# Designing a minibinder against a flavodoxin-like domain

Begin with an arginine. It sits in an exposed strand of the target, a flavodoxin-like domain-containing protein from Actinomycetes, and its positive charge calls for an acidic partner.

Target sequence: MEPVNVAIIYYSATGNLHALARAAADGAEKAGAHVRLRKVAELAPSEAIQAVPAWAQHVQDSADVVTASTDDIAWADAVLFGTPTRFGNPSGQLKAFIDSAGILWRQGKLADKVYSAFTASGTIHGGQESTILALSNVFYHWGGIIVPPATPIRSRPRGEIPTAPPMWPAMGRPAT

The arginine is R154. Its strand, I153 to P157, lies at one side of the site. A helix surface running from N16 to A31 lies at another, and between them is a greasy patch that includes V6, I8, L80 and F118.

The binder is a 64-residue minibinder built from strands.

Starting design: SVSTRTVVRGESLYIPILVDGELFVFEIDRENKSVRVLSSSVDIDAERIEEAYFEGDELVIVYS

Here is the predicted structure of the unmutated complex.
């Protein structure tokens, strides 16, 4: 059984997406996947970046991360895209990389791969859902496979005593 | 700050990741060669993942 080829392609301005992408890559490698961790290029001029210390610092801190090319998509069995939320949309930097995949799309090289996305925001309801939906629309038009979540997840604080059974939706009822 | 765990179940790996109070959970399915985002950008007001394990078919994440 050949290992899964996973491309993790992300934009990060100040480091949160980078930290998340690196942790995902490390976990995937421990699972035996072949991983390509790739940042996308900045679009802003150097003067604009240097005017914001946290942005400039992150560009320096991530200098060793390989910049994505569309060959990384072609190589992958599964692609995970990461972006900050920008006005309810992916960052312009990630979208510019996505726009460069048009040749692969015409060649049929984007279809039948698994695509998924993650995003972050500094506020509740800051447009994370619309950002993910925008990327999902890209995956749809590429002929990609979007695998819905099937594993229920529950989180709790340490030391909390379970006093009620987990709530499970009734079989076949969509209202929960 | 970054806190993470790794949970293996069959041919799938589950990776809960906590970054600055936001929980993300990724799944890598080696059999079907897929990656899924099971949870994204859930604010749990936590600093660390203490445990992660399956209880039946449910992935349980314990935090502090």
């Amino acid at each position: 059984m050949e290992p899964v080829n996973v491309a993790i392609i992300y934009y990060s301005a100040t480091g949160n997406l980078h930290a998340l992408a690196r942790a995902a890559a490390d976990g995937a490698e421990k699972a035996g996947a072949h991983v390509r961790l790739r940042k996308v290029a900045e679009l802003a001029p150097s003067e604009a970046i240097q005017a914001v210390p946290a942005w400039a610092q992150h560009v320096q801190d991530s200098a060793d991360v390989v910049t994505a090319s569309t060959d990384d998509i072609a190589w992958a069995d599964a692609v995970l895209f990461g972006t900050p939320t920008r006005f309810g949309n992916p960052s312009g930097q990630l979208k510019a990389f996505i726009d460069s995949a048009g040749i692969l799309w015409r060649q049929g090289k984007l279809a039948d791969k698994v695509y998924s996305a993650f995003t972050a925001s500094g506020t509740i309801h800051g447009g994370q859902e619309s950002t993910i939906l925008a990327l999902s629309n890209v995956f749809y038009h590429w002929g990609g496979i979007i695998v819905p979540p099937a594993t229920p997840i529950r989180s709790r604080p340490r030391g909390e005593i379970p006093t009620a059974p987990p709530m499970w939706p009734a079989m076949g009822r969509p209202a929960t | 700050s970054v806190s993470t765990r790794t949970v293996v179940r069959g041919e799938s790996l589950y990776i809960p990741i906590l970054v600055d109070g936001e929980l993300f959970v990724f799944e890598i399915d080696r059999e079907n060669k897929s990656v899924r985002v099971l949870s994204s950008s859930v604010d749990i007001d936590a600093e660390r993942i203490e445990e992660a394990y399956f209880e039946g078919d449910e992935l349980v994440i314990v935090y502090s």

In this baseline, the binder's strand 6 pairs with the target's R154 strand, and binder E55 and E58 both form salt bridges with R154. Binder strands 2 and 3 cover the helix, and strand 4 crosses the greasy patch. Structures and binding effects alike are computed by a model, not measured. Each candidate below is compared with the baseline of the moment.

## The paired strand and the helix surface

The first candidate carries S39V, I61W and Y63L. In the baseline, binder S39 sits loosely near target I153. Binder I61 pairs through its backbone with R154 and R156 and rests against S155. Binder Y63 pairs with R156 and R158 and covers S155, R156 and P157.

With S39V, I61W and Y63L in place, predicted binding falls. The model gives no reliable placement, so there are no new contacts to read. Tryptophan's bulk at 61 may be part of the trouble, but three mutations arrive together and none can be singled out. The baseline stays.

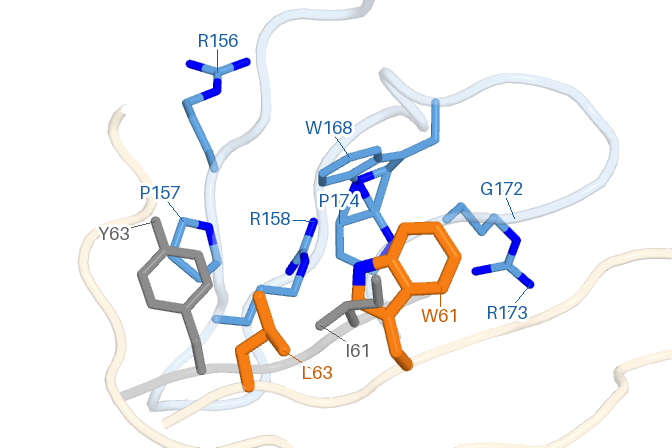
Close-up of I61W and Y63L beside target residues R156, P157 and R158, with the old side chains gray, the new ones orange and the target's residues blue. In every panel, a dashed line is a polar contact in that particular model; a bond that most other predictions lack is treated as absent in the text.

The next candidate combines L13R, V19T and I61L. Binder L13 lies against target A31, V19 against L20, and I61 holds the strand pairing just described.

L13R, V19T and I61L vs. the baseline: predicted equivalent. R13 still rests on A31, T19 has no lasting partner, and L61 keeps the backbone pairing while adding I153 to its contact with S155. Elsewhere, binder L38 lets go of I153. Gains and losses may simply offset each other. The baseline does not change.

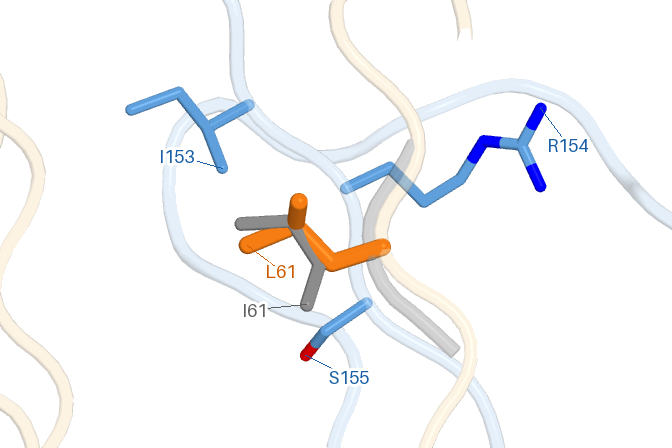
Close-up of I61L with target residues I153, R154 and S155.

Now consider I17V, D20L and R30E. Binder I17 nestles among L20, A23 and A24 on the target helix. D20 hovers near N16, and the side chain of R30 hydrogen-bonds to the backbone of A31.

Summary line: I17V, D20L, R30E and binding to the target. Predicted direction: downward, by a wide margin. No trustworthy pose comes back. Valine is smaller than isoleucine and may fill the helix surface less well, though the mutations at 20 and 30 could matter as much. The baseline is kept.

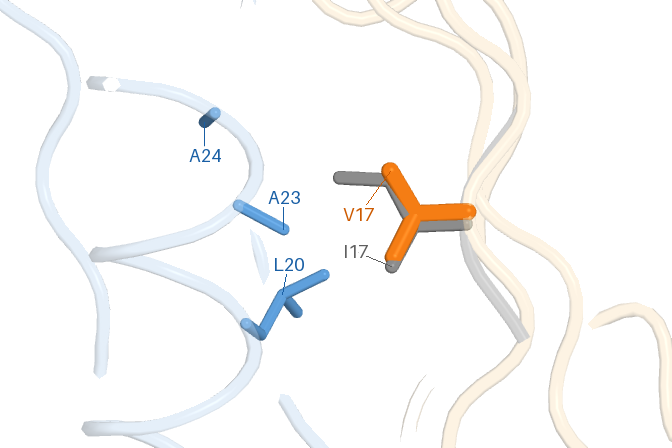
Close-up of I17V with target residues L20, A23 and A24.

## The helix end and the middle strand

This candidate brings V19F, D20E and R36V. Binder V19 touches target L20, and D20 is loosely near N16. R36 lies along V147, and its side chain hydrogen-bonds to the backbone of P148.

With V19F, D20E and R36V in place, predicted binding rises. F19 now spans N16, A19 and L20. E20 finds no stable partner, while V36 keeps V147 but gives up the hydrogen bond. Binder I17 and F26 each lose L20. The larger aromatic ring at 19 probably covers more of the helix, but the gain belongs to the set. F19, E20 and V36 join the baseline.

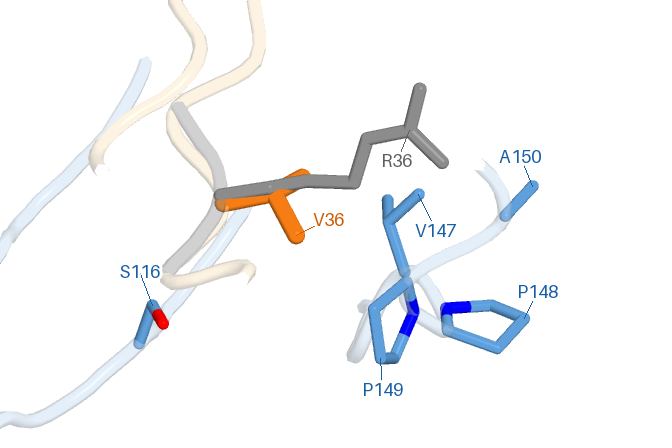
Close-up of R36V with target residues S116, V147, P148 and P149.

E11R, F19L and L59Q come next. Binder E11 sits on target M1, F19 covers N16, A19 and L20, and L59 pairs through its backbone with P152 and R154.

E11R, F19L and L59Q vs. the baseline: predicted far weaker. The model cannot settle on a placement. Glutamine puts a polar group where a greasy leucine sat, which may hurt, but this candidate does not separate that from the other two mutations. All three are dropped.

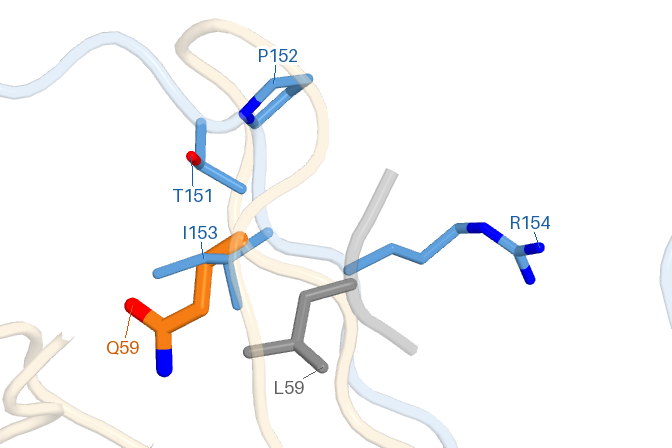
Close-up of L59Q, laid onto the earlier design's pose, with target residues T151, P152, I153 and R154.

The following candidate holds V35L, S40N and I61V. Binder V35 fills in against V6, A78 and L80 of the target's greasy patch. S40 is loosely near F118 and T119, and I61 pairs with R154 and R156 while resting on S155.

Summary line: V35L, S40N, I61V and binding to the target. Predicted direction: upward. L35 contacts V6, I8 and L80, exchanging A78 for I8. N40 stays loosely near T119, and V61 repeats the contacts of I61. Nearby, binder F24 gains F118 and V36 gains S116, while L38 loses T151. Leucine's extra bulk plausibly suits this greasy patch, though the trio is tested together. L35, N40 and V61 enter the baseline.

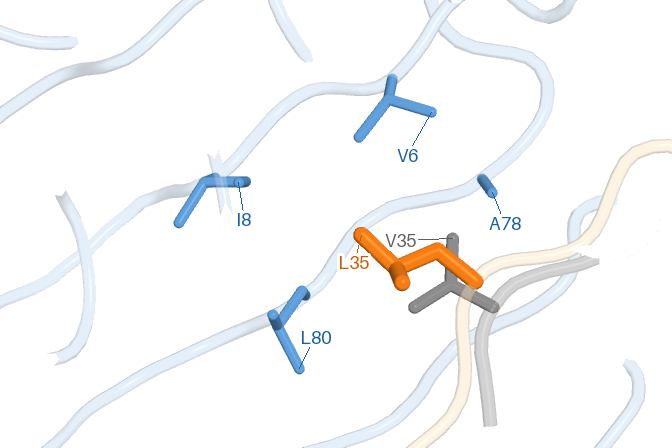
Close-up of V35L with target residues V6, I8, A78 and L80.

## The acid pair and the strand 4 contacts

Take E20P, V25T and E58D. Binder E20 is loosely near target N16, V25 rests on I153, and E58 touches P152 and R154 while forming a salt bridge with R154.

With E20P, V25T and E58D in place, predicted binding falls a long way. P20 has no lasting contact and T25 still meets I153. D58 keeps P152 and the salt bridge, but no longer lies against R154. Binder F19 loses A19 and L20, L38 loses I153, and I17 gains L20. Proline restricts the backbone, which may disturb neighboring F19, but the shared loss cannot be divided. The baseline stands.

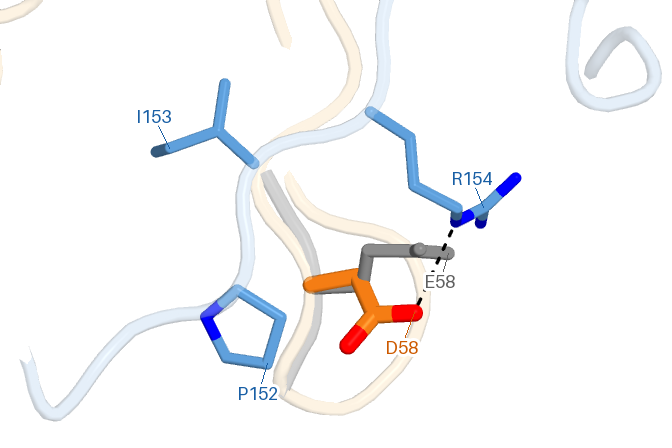
Close-up of E58D with target residues P152, I153 and R154.

A single mutation, L38R, gives a cleaner comparison. Binder L38 lies against target P149 and I153.

L38R vs. the baseline: predicted far weaker. R38 still reaches P149 and I153, and its side chain adds a hydrogen bond to the backbone of T151. Binder R30 also gains one to the backbone of A31. Against that, F19 loses A19, I28 loses A31 and L35 loses V6. A charge in a largely greasy setting probably costs more than the new hydrogen bonds return. L38 remains.

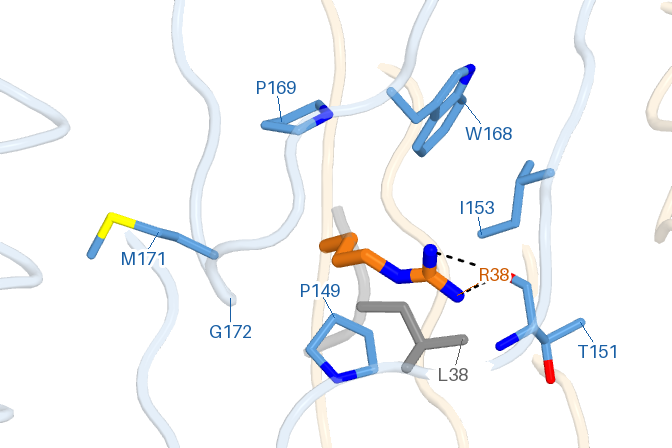
Close-up of L38R with target residues P149, T151 and I153.

Another trio is F19V, S34T and V61I. Binder F19 covers N16, A19 and L20, S34 touches V114, and V61 holds the pairing with R154 and R156 and the contact with S155.

Summary line: F19V, S34T, V61I and binding to the target. Predicted direction: sharply downward. V19 keeps N16 and L20 but not A19. T34 adds V147 to V114, and I61 matches V61 contact for contact. Binder I17 gains L20, and N40 gains F118 and a side-chain hydrogen bond to the backbone of A117, while L35 loses I8 and V36 loses S116. Valine's smaller size at 19 is a likely contributor, not a proven one. The baseline holds.

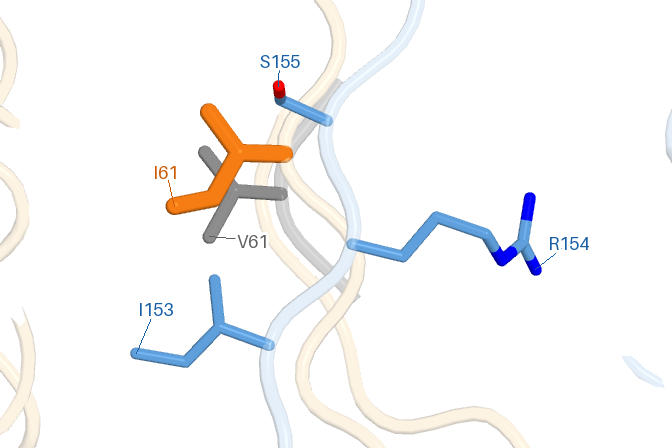
Close-up of V61I with target residues I153, R154 and S155.

## The greasy patch and its rim

F26L, R30Y and V37Y arrive together. Binder F26 meets target A24, L80 and F118. R30 is now only loosely near M1, V4 and A31. V37 makes a backbone hydrogen bond to S116 and touches F118.

With F26L, R30Y and V37Y in place, predicted binding drops steeply. No dependable pose emerges. Tyrosine is much bulkier than valine at 37 and may not fit, but the other mutations share the blame. None is carried forward.

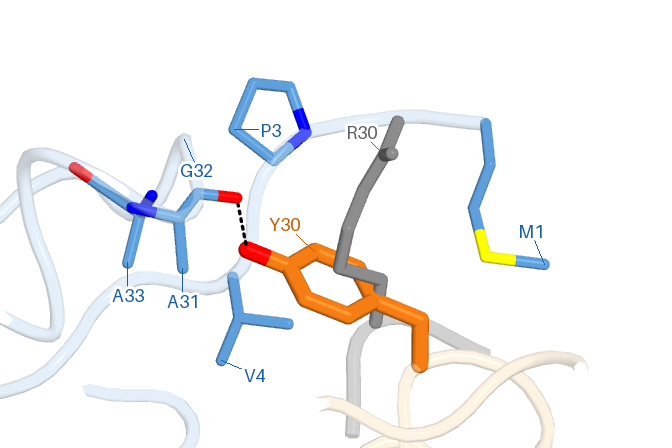
Close-up of R30Y with target residues M1, P3, V4 and A31.

L35V stands alone, and it reverses one earlier change. Binder L35 contacts target V6, I8 and L80.

L35V vs. the baseline: predicted far weaker. V35 meets V6, A78 and L80, so it loses I8, and binder V36 loses S116. The shorter side chain probably fills the patch less well. Since nothing else changes, the result also supports leucine as a real contributor here. L35 stays.

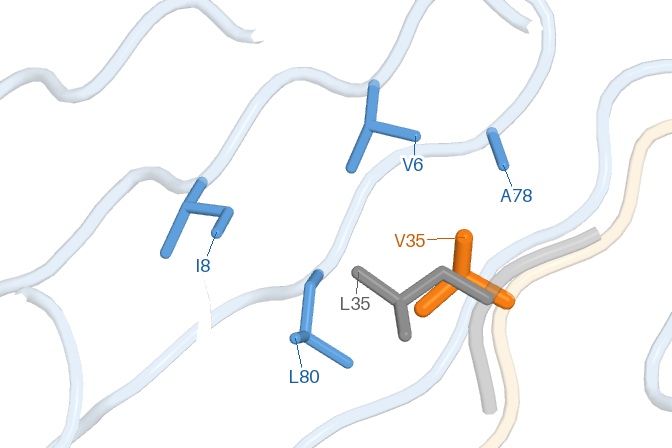
Close-up of L35V with target residues V6, I8, A78 and L80.

Next are T6W, I15L and E22Q. Binder T6 is loosely near target K30, I15 sits on G27, and E22 is close to T119, A120 and S121 without a firm contact.

Summary line: T6W, I15L, E22Q and binding to the target. Predicted direction: downward. W6 covers K30, L15 touches A24 and G27, and Q22's side chain hydrogen-bonds to the backbone of S121. Binder N40 gains F118 and side-chain hydrogen bonds to the backbones of A117 and T119. Losses fall on I17 with A24, F24 with F118 and L35 with I8. These contacts do not clearly explain the decline. The baseline is unchanged.

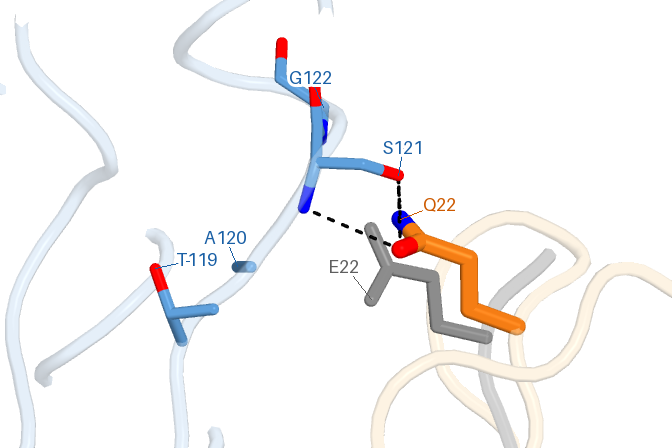
Close-up of E22Q with target residues T119, A120, S121 and G122.

D29Y is another single mutation. Binder D29 lies loosely near target V4.

With D29Y in place, predicted binding falls heavily. Y29 is loosely near V147 instead. Binder F24 loses F118, I28 loses A31 and V36 loses S116. A large aromatic ring in place of a small acid may disturb these neighbors. D29 is retained.

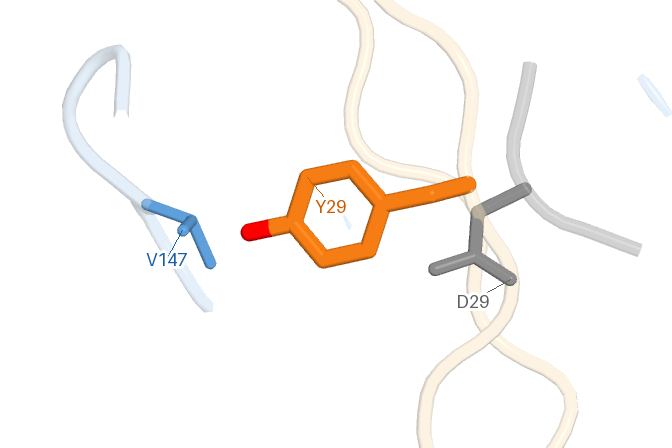
Close-up of D29Y with target residue V147.

## The strand end and the hydrogen-bonding rim

Y63H returns to the paired strand. Binder Y63 covers target S155, R156 and P157, and its backbone pairs with R156 and R158.

Y63H vs. the baseline: predicted stronger. H63 keeps all of those contacts and adds a side-chain hydrogen bond to the backbone of R156. Binder N40 gains F118 and a side-chain hydrogen bond to the backbone of T119, while L35 loses I8, V36 loses S116 and V61 loses S155. The polar histidine ring, with its added hydrogen bond, is a plausible source of the gain. H63 becomes part of the baseline.

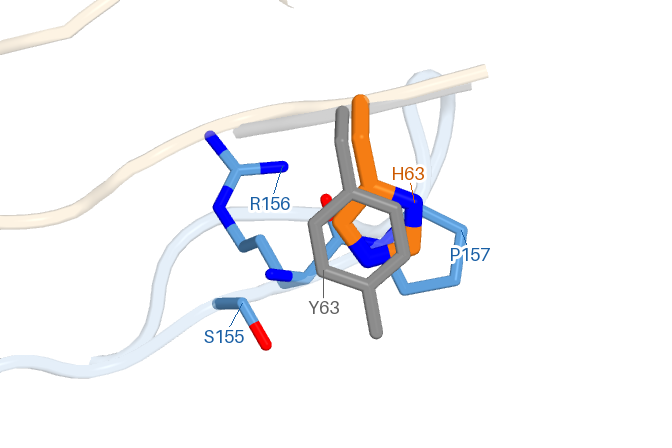
Close-up of Y63H with target residues S155, R156 and P157.

V8E, V37T and S39A follow. Binder V8 has no stable target contact. V37 makes a backbone hydrogen bond to S116 and touches A117, and S39 is loosely near I153.

Summary line: V8E, V37T, S39A and binding to the target. Predicted direction: upward. E8 still has no partner and A39 remains near I153. T37 keeps the backbone bond to S116 and adds a side-chain hydrogen bond to the backbone of A117. Binder R30 regains its hydrogen bond to the backbone of A31, L35 regains I8 and V36 regains S116. Threonine's polar hydroxyl probably helps at this rim, but the three mutations are not separated. E8, T37 and A39 are carried forward.

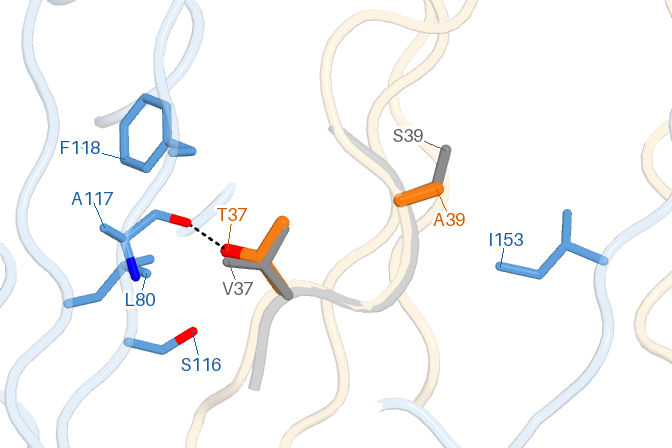
Close-up of V37T and S39A with target residues S116, A117, F118 and I153.

## The charged edge

V2A, E55T and L59Y form the next candidate. Binder V2 is loosely near target A19 and A23, E55 forms a salt bridge with R154, and L59 pairs through its backbone with P152 and R154 and rests on I153.

With V2A, E55T and L59Y in place, predicted binding falls by a large amount. The model offers no confident placement. Threonine has no charge to offer R154, a likely handicap, though L59Y or V2A may also contribute. The baseline stays.

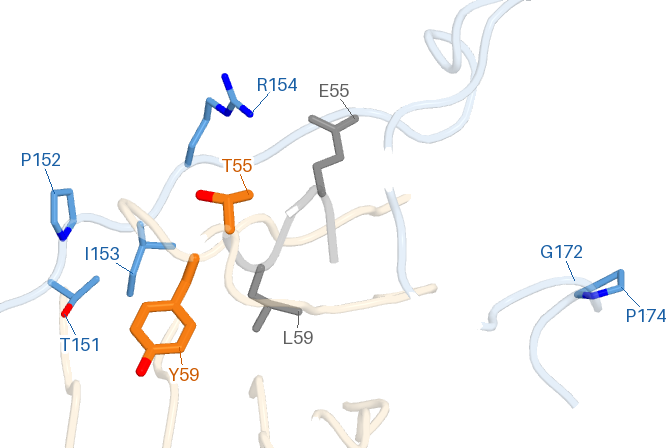
Close-up of L59Y and E55T with target residues T151, P152, I153 and R154.

E50Y, D57L and V60I work along the same edge. Binder E50 touches target R158 and forms a salt bridge with it. D57 is loosely near T151 and P152, and V60 rests on R154.

E50Y, D57L and V60I vs. the baseline: predicted far weaker. Y50 still touches R158 but the salt bridge is gone. L57 stays loosely where D57 was, and I60 adds R156 to R154. Binder T37 gains a hydrogen bond to S116 and E55 a salt bridge with R156, while R30 loses its bond to A31, N40 loses T119 and V62 loses R156. Losing the charge pair at R158 is a reasonable suspect, not an isolated cause. The three mutations are set aside.

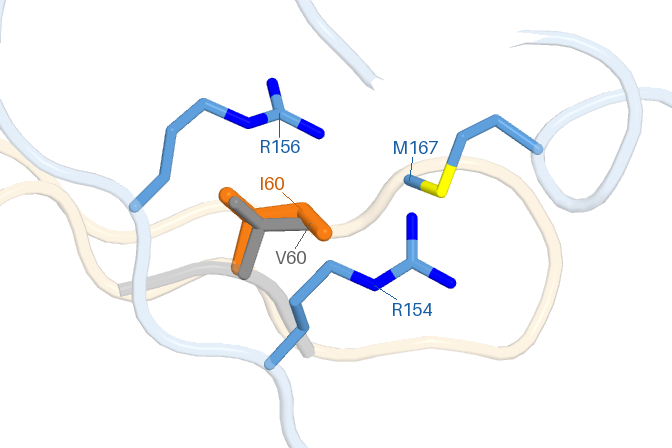
Close-up of V60I with target residues R154, R156 and M167.

The best design is therefore the baseline completed by V8E, V37T and S39A. It is predicted to bind far more strongly than the starting design.

Best design: SVSTRTVERGESLYIPILFEGELFVFEIDRENKSLVTLANSVDIDAERIEEAYFEGDELVVVHS

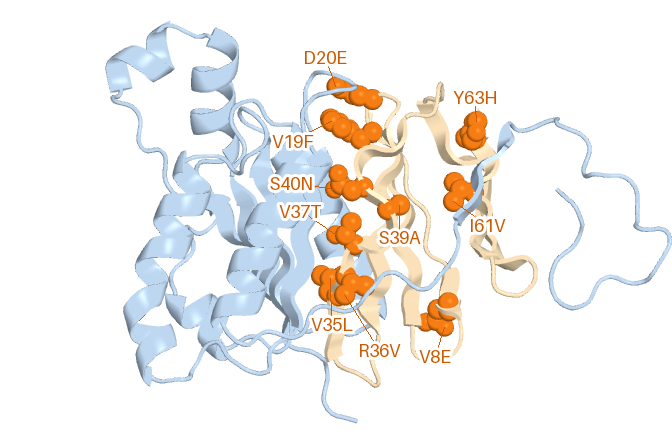
The whole complex, with the target pale blue, the binder pale orange, and the side chains that differ from the start shown as orange spheres.

## What this target wants from a binder

The clearest lessons come from mutations tested alone. The predictions favor leucine at binder position 35, against V6, I8 and L80, over the shorter valine. They favor leucine at 38, near P149, over a charged arginine, and the small acid at 29 over tyrosine. At 63 they favor histidine over tyrosine, with its side chain bonding to the R156 backbone.

Other lessons are less certain because mutations came in groups. At 19, phenylalanine over N16, A19 and L20 arrives with a gain, and the candidates that shrink it to leucine or valine lose heavily. At 37, threonine belongs to a gain and bulky tyrosine to a large loss. At 61, where the backbone pairs with R154 and R156, valine is in the best design, leucine appears in an equivalent candidate and tryptophan in a weaker one. Leucine at 59 also looks worth keeping, since the candidates with glutamine or tyrosine there both fail badly.

Finally, return to the arginines. The predictions favor keeping acids at 55 and 58 for R154, and at 50 for R158. Candidates that remove the charge at 50 or 55, or shorten the acid at 58, all fall far behind, though never through that mutation alone. The design to aim for has greasy side chains of the right size over the patch and helix, a well-paired outer strand, and acids facing the arginines. What to avoid is charge at 38, bulk at 29, and lost bulk at 35.